Designing a minibinder for an antibiotic biosynthesis monooxygenase

Our target is an antibiotic biosynthesis monooxygenase from Actinomycetes. Its binding site spans strands, helices and the adjoining loops.

Here is the target: MISRVVVTYSIRPETRDEHVRLIEGVFAQLDAEAPSTVDYQVLCRDDGVSFVHVSSHETEDGSNPIPQLAAFQEFQRDIASRLTGPPQSSAATLVAEYLGRG

And here is our starting binder, 80 residues long: MSRRERRRRRRRRRRIRRLFRQFKRAVRELKRRGELNEENLAIVMGLFQWRALYFARVEEEVYERFKKNQREYVEEVLKE

In silico complex, binder last:
């Protein structure tokens, strides 16, 4: 079974470079370890401060590899100091998908 | 329900309980620092909701109960 999560939030503008650097560290670790059970995208809206995380994972035990990454733990360590309000998180269902670029 | 599914459910429940204990500590830290206010509480609550979905792979009913437990705990801390 594939589990999907959507997370949205905004950050203080002066923390954007640090926030993005930490996210890039997460994706560098993902590229290096290449887990086949995860899809993950992080988008920043055009305001430069509003972020959307879309993730999916499918593992036999239902565990998500993302929060087990050391880089993800670094990303989250001080995230409260960068946020302008609560993250909004929910489980999600895939309704439709079109992957014309691959 | 299979024995494997019961074990996975028990592991998820332990993870959610551990996560809730961490949430309580974060709220207590806000109080200790004199930063216990509506905005900071909402941020901490939302962060732990994100972690619950990522770390614990919770079913909808378990997740709604986690959120309800957060609200009840915060109400109690604010009355102290």
């Amino acid at each position: 079974m594939i589990s999907r999560v959507v997370v949205t939030y905004s950050i203080r503008p002066e923390t954007r470079d640090e926030h993005v650097r930490l996210i890039e560290g997460v994706f560098a670790q993902l590229d290096a370890e290449a887990p086949s059970t995860v899809d993950y995208q992080v988008l920043c809206r055009d305001d430069g401060v509003s972020f959307v995380h879309v993730s999916s994972h499918e593992t036999e035990d239902g565990s998500n590899p993302i929060p087990q990454l050391a880089a993800f733990q670094e990303f989250q360590r001080d995230i409260a100091s960068r946020l302008t309000g609560p993250p909004q998180s929910s489980a999600a269902t895939l309704v439709a998908e079109y992957l014309g670029r691959g | 329900m299979s024995r494997r599914e019961r074990r996975r459910r028990r592991r998820r429940r332990r993870r959610i309980r551990r996560l809730f204990r961490q949430f309580k500590r974060a709220v207590r830290e806000l109080k200790r620092r004199g930063e216990l206010n509506e905005e900071n509480l909402a941020i901490v609550m939302g962060l732990f909701q994100w972690r619950a979905l990522y770390f614990a792979r919770v079913e909808e009913e378990v997740y709604e109960r986690f959120k309800k437990n957060q609200r009840e705990y915060v109400e109690e801390v604010l009355k102290e």

Every structure and outcome here comes from computation, with nothing measured at the bench. Each mutant is built on the best design so far, the incumbent, and compared with it. The residues we change belong to the binder, and those they touch belong to the target.

We begin with L47K, in the binder's second helix, where leucine rests against Ile79, Ala80, Leu83 and Pro87. As a result of this change, much predicted affinity is lost. Lysine keeps only Ile79, probably because a charge is costly in such an oily patch.

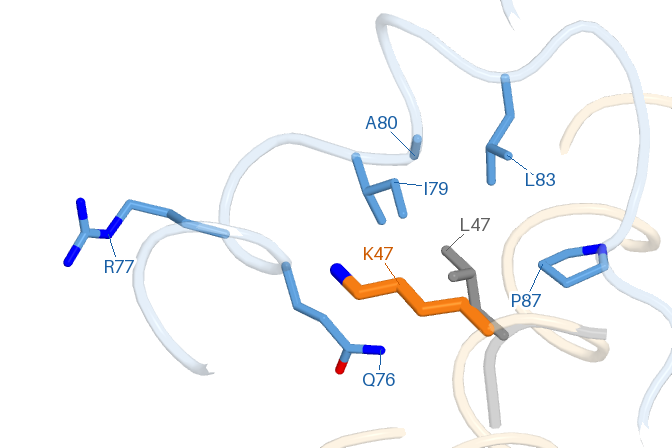
L47K near target Ile79, Ala80, Leu83 and Pro87, with the old side chain gray, the new one orange and the target's residues blue. Only one of the repeated predictions is pictured each time, with dashes for its possible hydrogen bonds; only those that persist from model to model count as bonds in the text.

Next comes R15Y/R51M/F55K. Arg15, in the first helix, grazes Ser63; in the second, Arg51 hydrogen-bonds to Gln76 and Phe55 lies on Pro67. The outcome is a large loss of predicted binding. The model cannot place this mutant reliably, and we cannot single out a culprit.

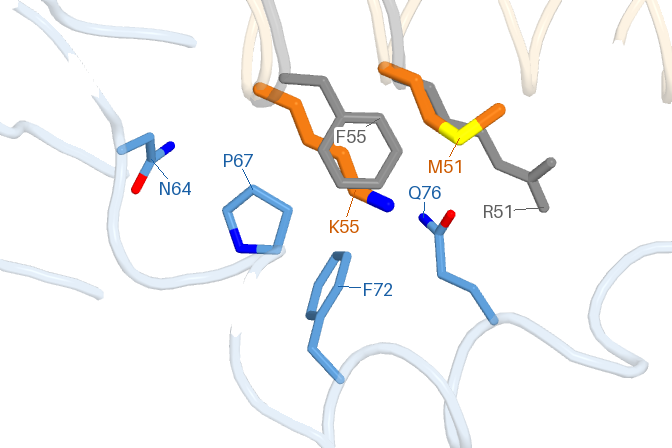
R51M/F55K laid onto the incumbent's pose, near target Pro67, Phe72 and Gln76.

Now take A42L/L47I/Y54T, all in the second helix. Ala42 touches Pro86, Leu47 occupies its oily patch, and Tyr54 meets Val5, Ile66, Pro67 and Phe72. Predicted binding under these changes is preserved. Leu42 and Ile47 keep their predecessors' partners, while Thr54 retains Pro67 and adds a backbone hydrogen bond with Asn64. The ring at 54 seems dispensable.

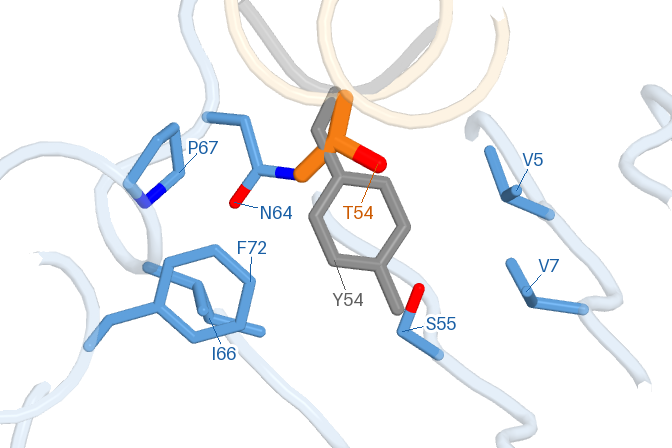
Y54T near target Val5, Asn64, Ile66, Pro67 and Phe72.

In R4K/L47Y/F55L, we replace Arg4, which forms a salt bridge from the first helix to Glu60, along with Leu47 on its patch and Phe55 on Pro67. Judged against the incumbent, this mutant has diminished predicted binding. All the replacements keep their partners, so the contacts leave the loss unexplained.

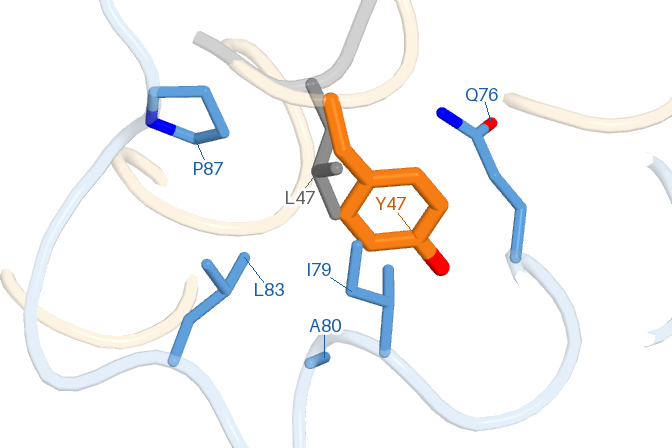
L47Y near target Ile79, Ala80, Leu83 and Pro87.

Y54F removes just the hydroxyl from the ring beside Val5, Ile66, Pro67 and Phe72. With this mutant, computed affinity matches the incumbent's. Phe54 keeps Pro67 and Phe72 and makes a backbone hydrogen bond with Asn64, though the binder's Leu47 loses some packing. The hydroxyl apparently adds little.

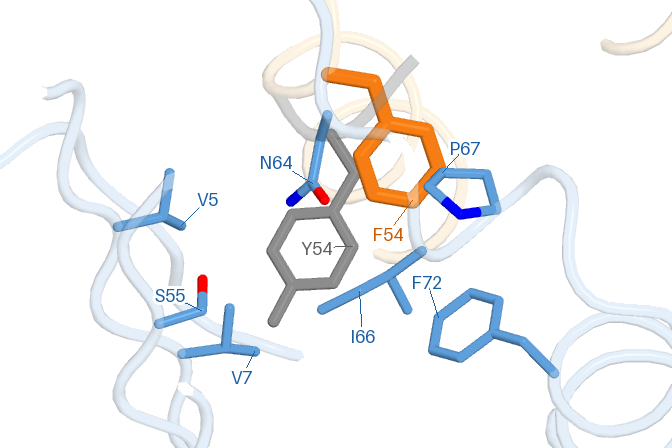
Y54F near target Val5, Asn64, Pro67 and Phe72.

Consider R11L/E39H/R57G. Arg11, in the first helix, brushes Asp61; Glu39, in the second, has no stable partner; and Arg57, in the following loop, leans on Gly62. Per the model, binding moves upward, making this our incumbent. Leu11 has no lasting contact, His39 grazes Thr84 and Gly85, and Gly57 grazes Ser3. The binder's Trp50 now reaches Phe72, and its Val58 reaches Ser3. A flexible glycine may help the binder settle, but no change can claim the credit alone.

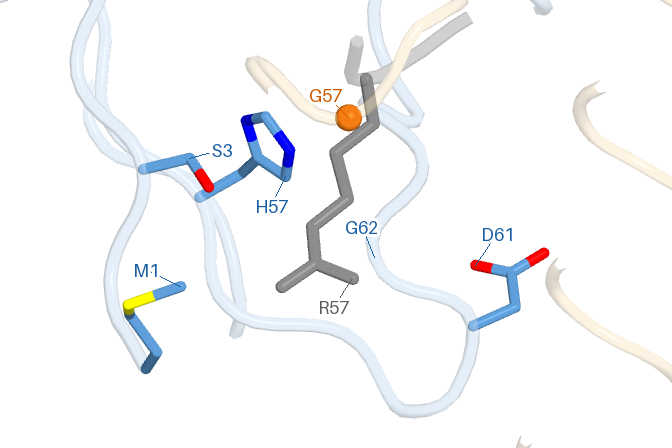
R57G near target Ser3, Asp61 and Gly62.

On that background we try R8F/L47V/V58N. Arg8, in the first helix, touches Asp61 and hydrogen-bonds to Glu60's backbone; Leu47 meets Ile79 and Ala80; Val58, in the loop, meets Ser3. Predicted affinity is neither gained nor lost. Phe8 lies against Glu60 and Asp61, Val47 against Ile79 and Pro87, and Asn58 touches Met1 and hydrogen-bonds to Ser3. A smaller aliphatic residue seems adequate at 47.

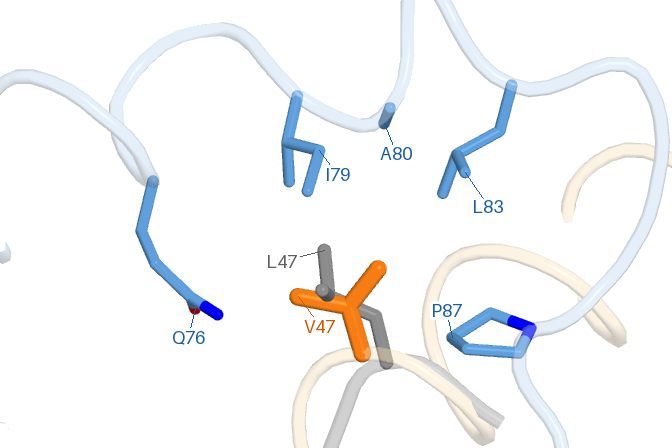
L47V near target Ile79, Ala80 and Pro87.

R8K/F55W/V58T replaces Arg8 beside Glu60 and Asp61, Phe55 on Pro67, and Val58 on Ser3. The outcome is no real change in modelled binding. Lys8 forms a salt bridge with Glu60, Trp55 extends to Gln68, and Thr58 skims Met1 and Ser3. Perhaps these peripheral contacts are too exposed to count for much.

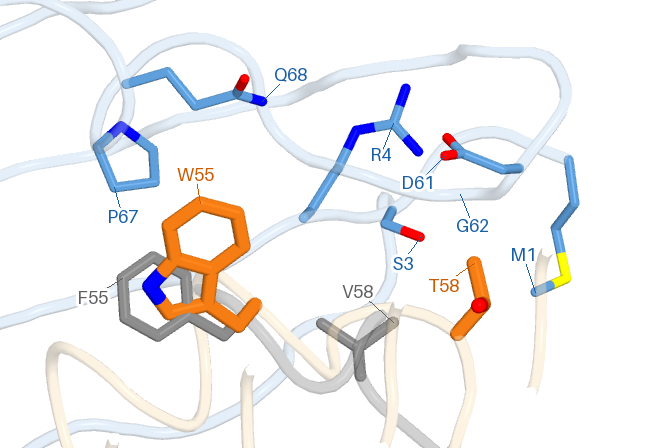
F55W/V58T near target Met1, Ser3, Pro67 and Gln68.

F55I swaps the ring on Pro67 for a branched aliphatic side chain. Predicted binding under this change is improved, and it joins the incumbent. Yet Ile55 only grazes Pro67, and the binder's Arg8 lets go of Asp61. The contacts do not account for the gain.

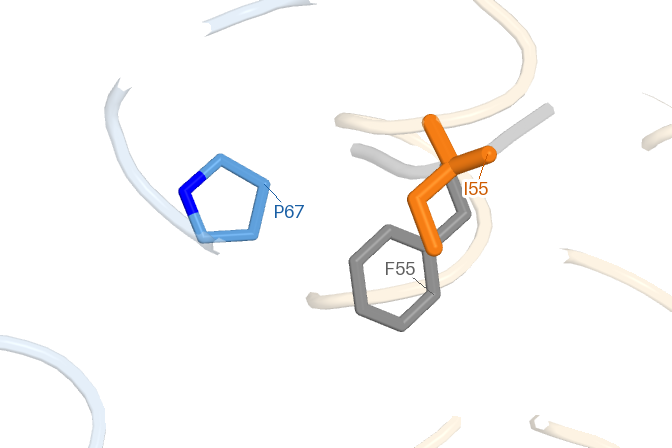
F55I beside target Pro67.

We turn to A42L/L47R/Q49G, where Ala42 touches Pro86, Leu47 covers Ile79, Ala80, Leu83 and Pro87, and Gln49 brushes Ser89. Against the incumbent, these changes confer greatly diminished predicted binding. No dependable pose emerges. Leu42 was tolerated earlier, so suspicion falls on another charge at 47, though glycine could also loosen the helix.

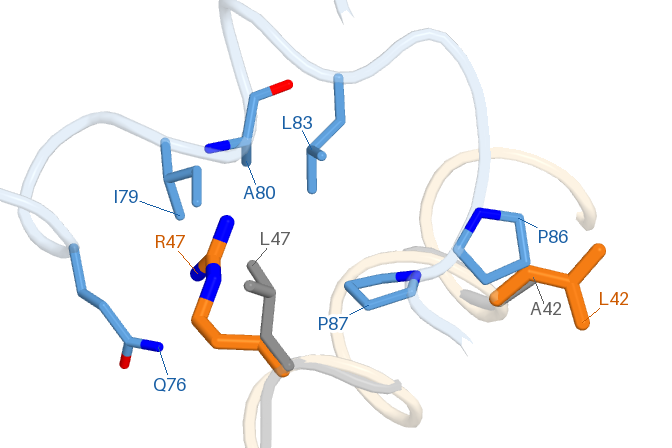
A42L/L47R laid onto the incumbent's pose, near target Ile79, Leu83, Pro86 and Pro87.

R8E reverses the charge of a residue now resting on Glu60. Here, computed affinity stays level with the incumbent's. Glu8 lies against Gly62 and hydrogen-bonds to Ser63, suggesting that this loop offers alternative partners.

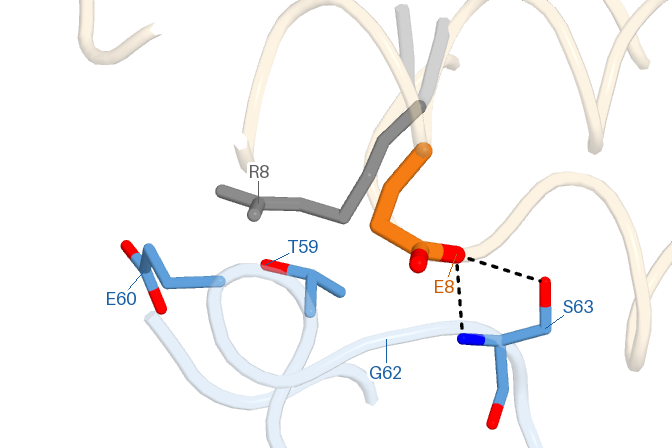
R8E near target Glu60, Gly62 and Ser63.

Y54L puts an aliphatic residue where tyrosine meets Val5, Ile66, Pro67 and Phe72. Per the model, binding moves neither up nor down. Leucine keeps all but Ile66 and adds a backbone hydrogen bond with Asn64, which may compensate.

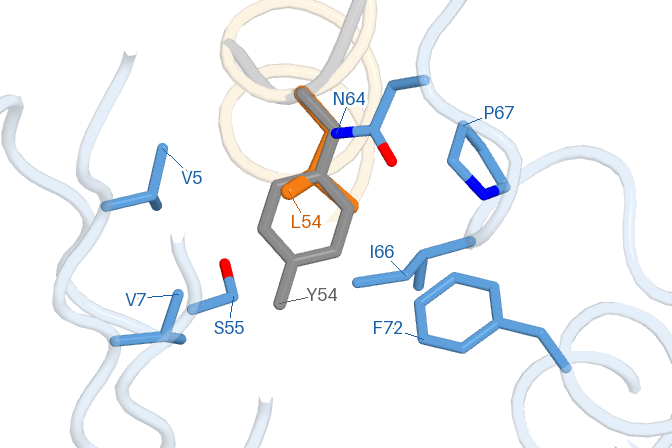
Y54L near target Val5, Asn64, Pro67 and Phe72.

W50A removes the second helix's tryptophan, which sits among Val7, Tyr9, His53, Phe72, Phe75, Ile79 and Pro87. As a result, predicted affinity falls steeply. Alanine reaches only Val7, and the binder's Tyr54 loses Ile66 and Phe72. The large ring probably fills this pocket and steadies the neighboring packing.

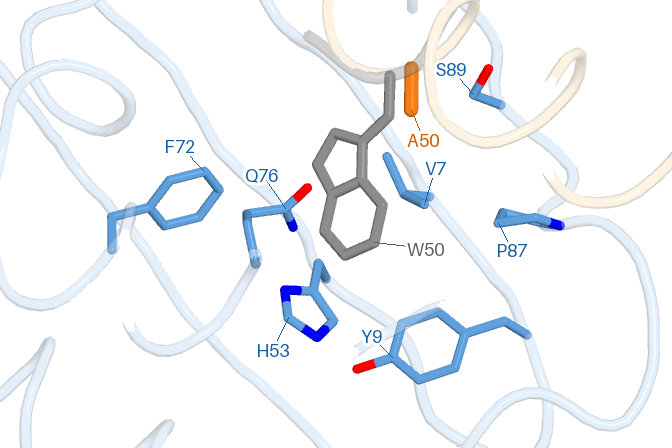
W50A near target Val7, Tyr9, His53, Phe72 and Pro87.

I43L reshapes a second-helix side chain lying against Ala80, Leu83, Gly85 and Pro86. The outcome is a loss of predicted binding. Leucine keeps the others but misses Ala80. Since these residues are isomers, the position of the branch likely matters.

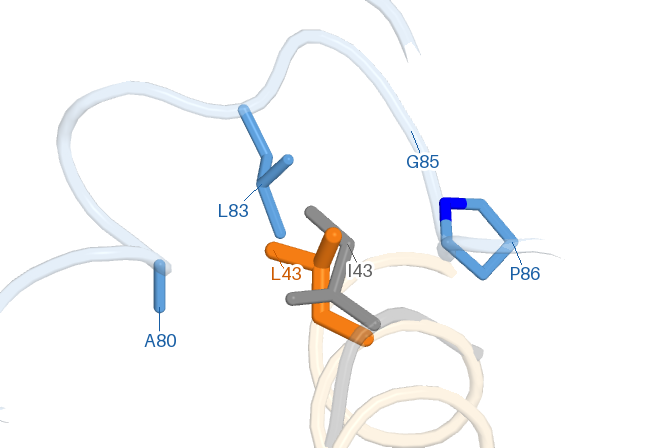
I43L near target Ala80, Leu83, Gly85 and Pro86.

In H39E/R51M/I55T, the outgoing His39 skims Thr84 and Gly85, Arg51 rests on Gln76, and Ile55 grazes Pro67. Modelled binding under these changes is preserved. Glu39 brushes Thr84, Met51 spreads over Pro67, Phe72 and Gln76, and Thr55 skims Gly62 and Ser63. The binder's Trp50 and Tyr54 lose Phe72, while its Arg15 gains a salt bridge to Asp61, so gains and losses may cancel.

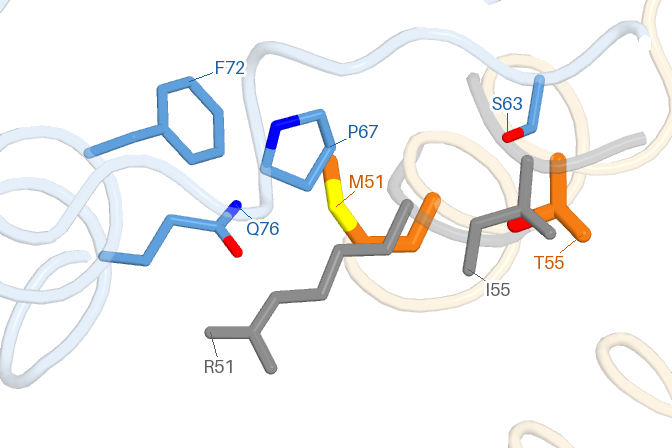
R51M/I55T near target Ser63, Pro67, Phe72 and Gln76.

A42N/G46Q/R51N alters the second helix where Ala42 meets Pro86, Gly46 just reaches Pro87, and Arg51 meets Gln76. Judged against the incumbent, it confers far weaker predicted binding. Asn42 keeps Pro86, Gln46 presses on both prolines, and Asn51 hydrogen-bonds to Gln76. Glutamine may crowd a close approach that glycine allows, but its effect is not isolated.

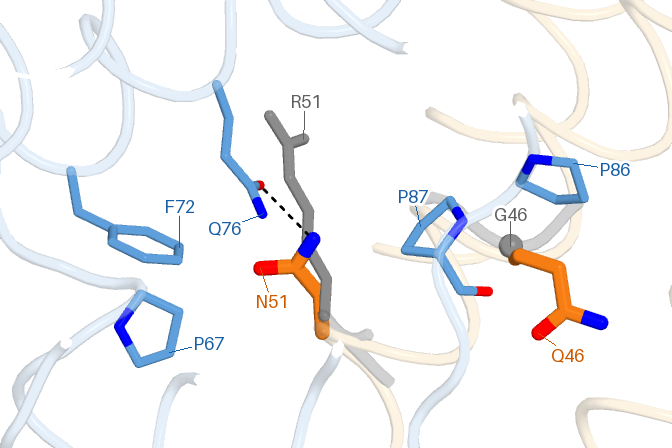
G46Q/R51N near target Gln76, Pro86 and Pro87.

Now consider I43S/Y54W/V58S. Ile43 meets Ala80, Leu83, Gly85 and Pro86; Tyr54 meets Val5, Ile66, Pro67 and Phe72; Val58 meets Met1, Ser3 and Thr59. For this mutant, predicted affinity decreases relative to the incumbent. Trp54 adds contacts, including Tyr40 and a hydrogen bond to Ser55, but Ser43 only skims its patch, Ser58 keeps just Met1, and the binder's Trp50 loses Ile79. Lost packing at 43 is a plausible cause, echoing I43L.

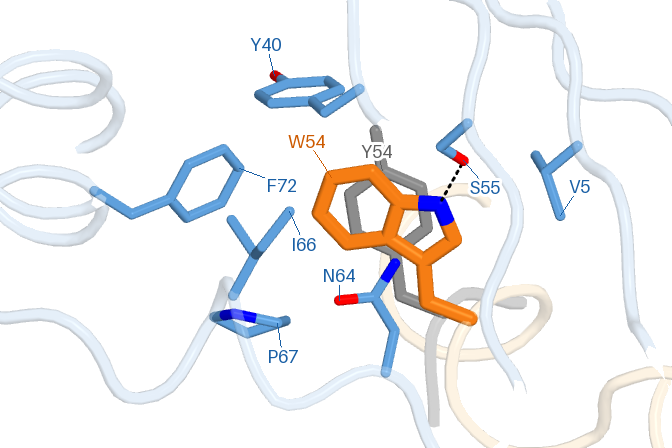
Y54W near target Val5, Tyr40, Ser55, Asn64, Pro67 and Phe72.

Our best design therefore carries R11L/E39H/F55I/R57G, with a confidently modelled interface and far better predicted binding than the start.

Here is its sequence: MSRRERRRRRLRRRRIRRLFRQFKRAVRELKRRGELNEHNLAIVMGLFQWRALYIAGVEEEVYERFKKNQREYVEEVLKE

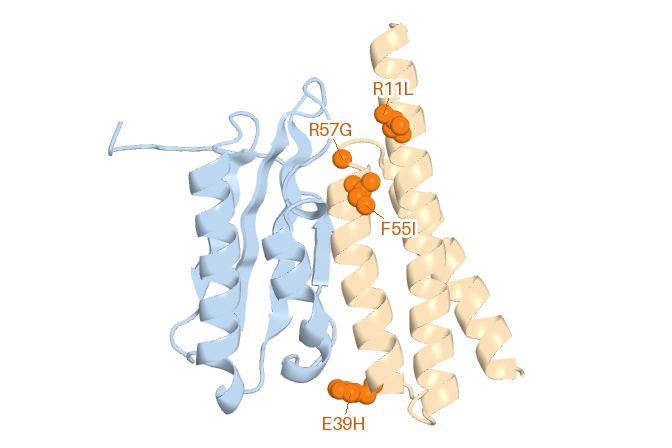
The final complex, with the target pale blue, the binder pale orange and side chains that differ from the start as orange spheres.

So what does this target want? The predictions favor a helix with a hydrophobic face: tryptophan at binder position 50 for the pocket around target Val7, Tyr9 and Phe75, isoleucine at 43 against Ala80 and Leu83, and an aliphatic residue at 47 beside Ile79. The binder's Leu53 extends that face onto the strands, though it goes untested. Position 54 accepts tyrosine, phenylalanine, leucine or threonine, and position 8 accepts either charge. Isoleucine is favored over phenylalanine at 55, and Gly57 is worth keeping along with Leu11 and His39.

The predictions argue against a positive charge at 47, a tiny side chain at 50 and even a conservative swap at 43, and more tentatively against bulk at 46. Extra contacts around the rim do not by themselves improve predicted binding, so protect the hydrophobic center first.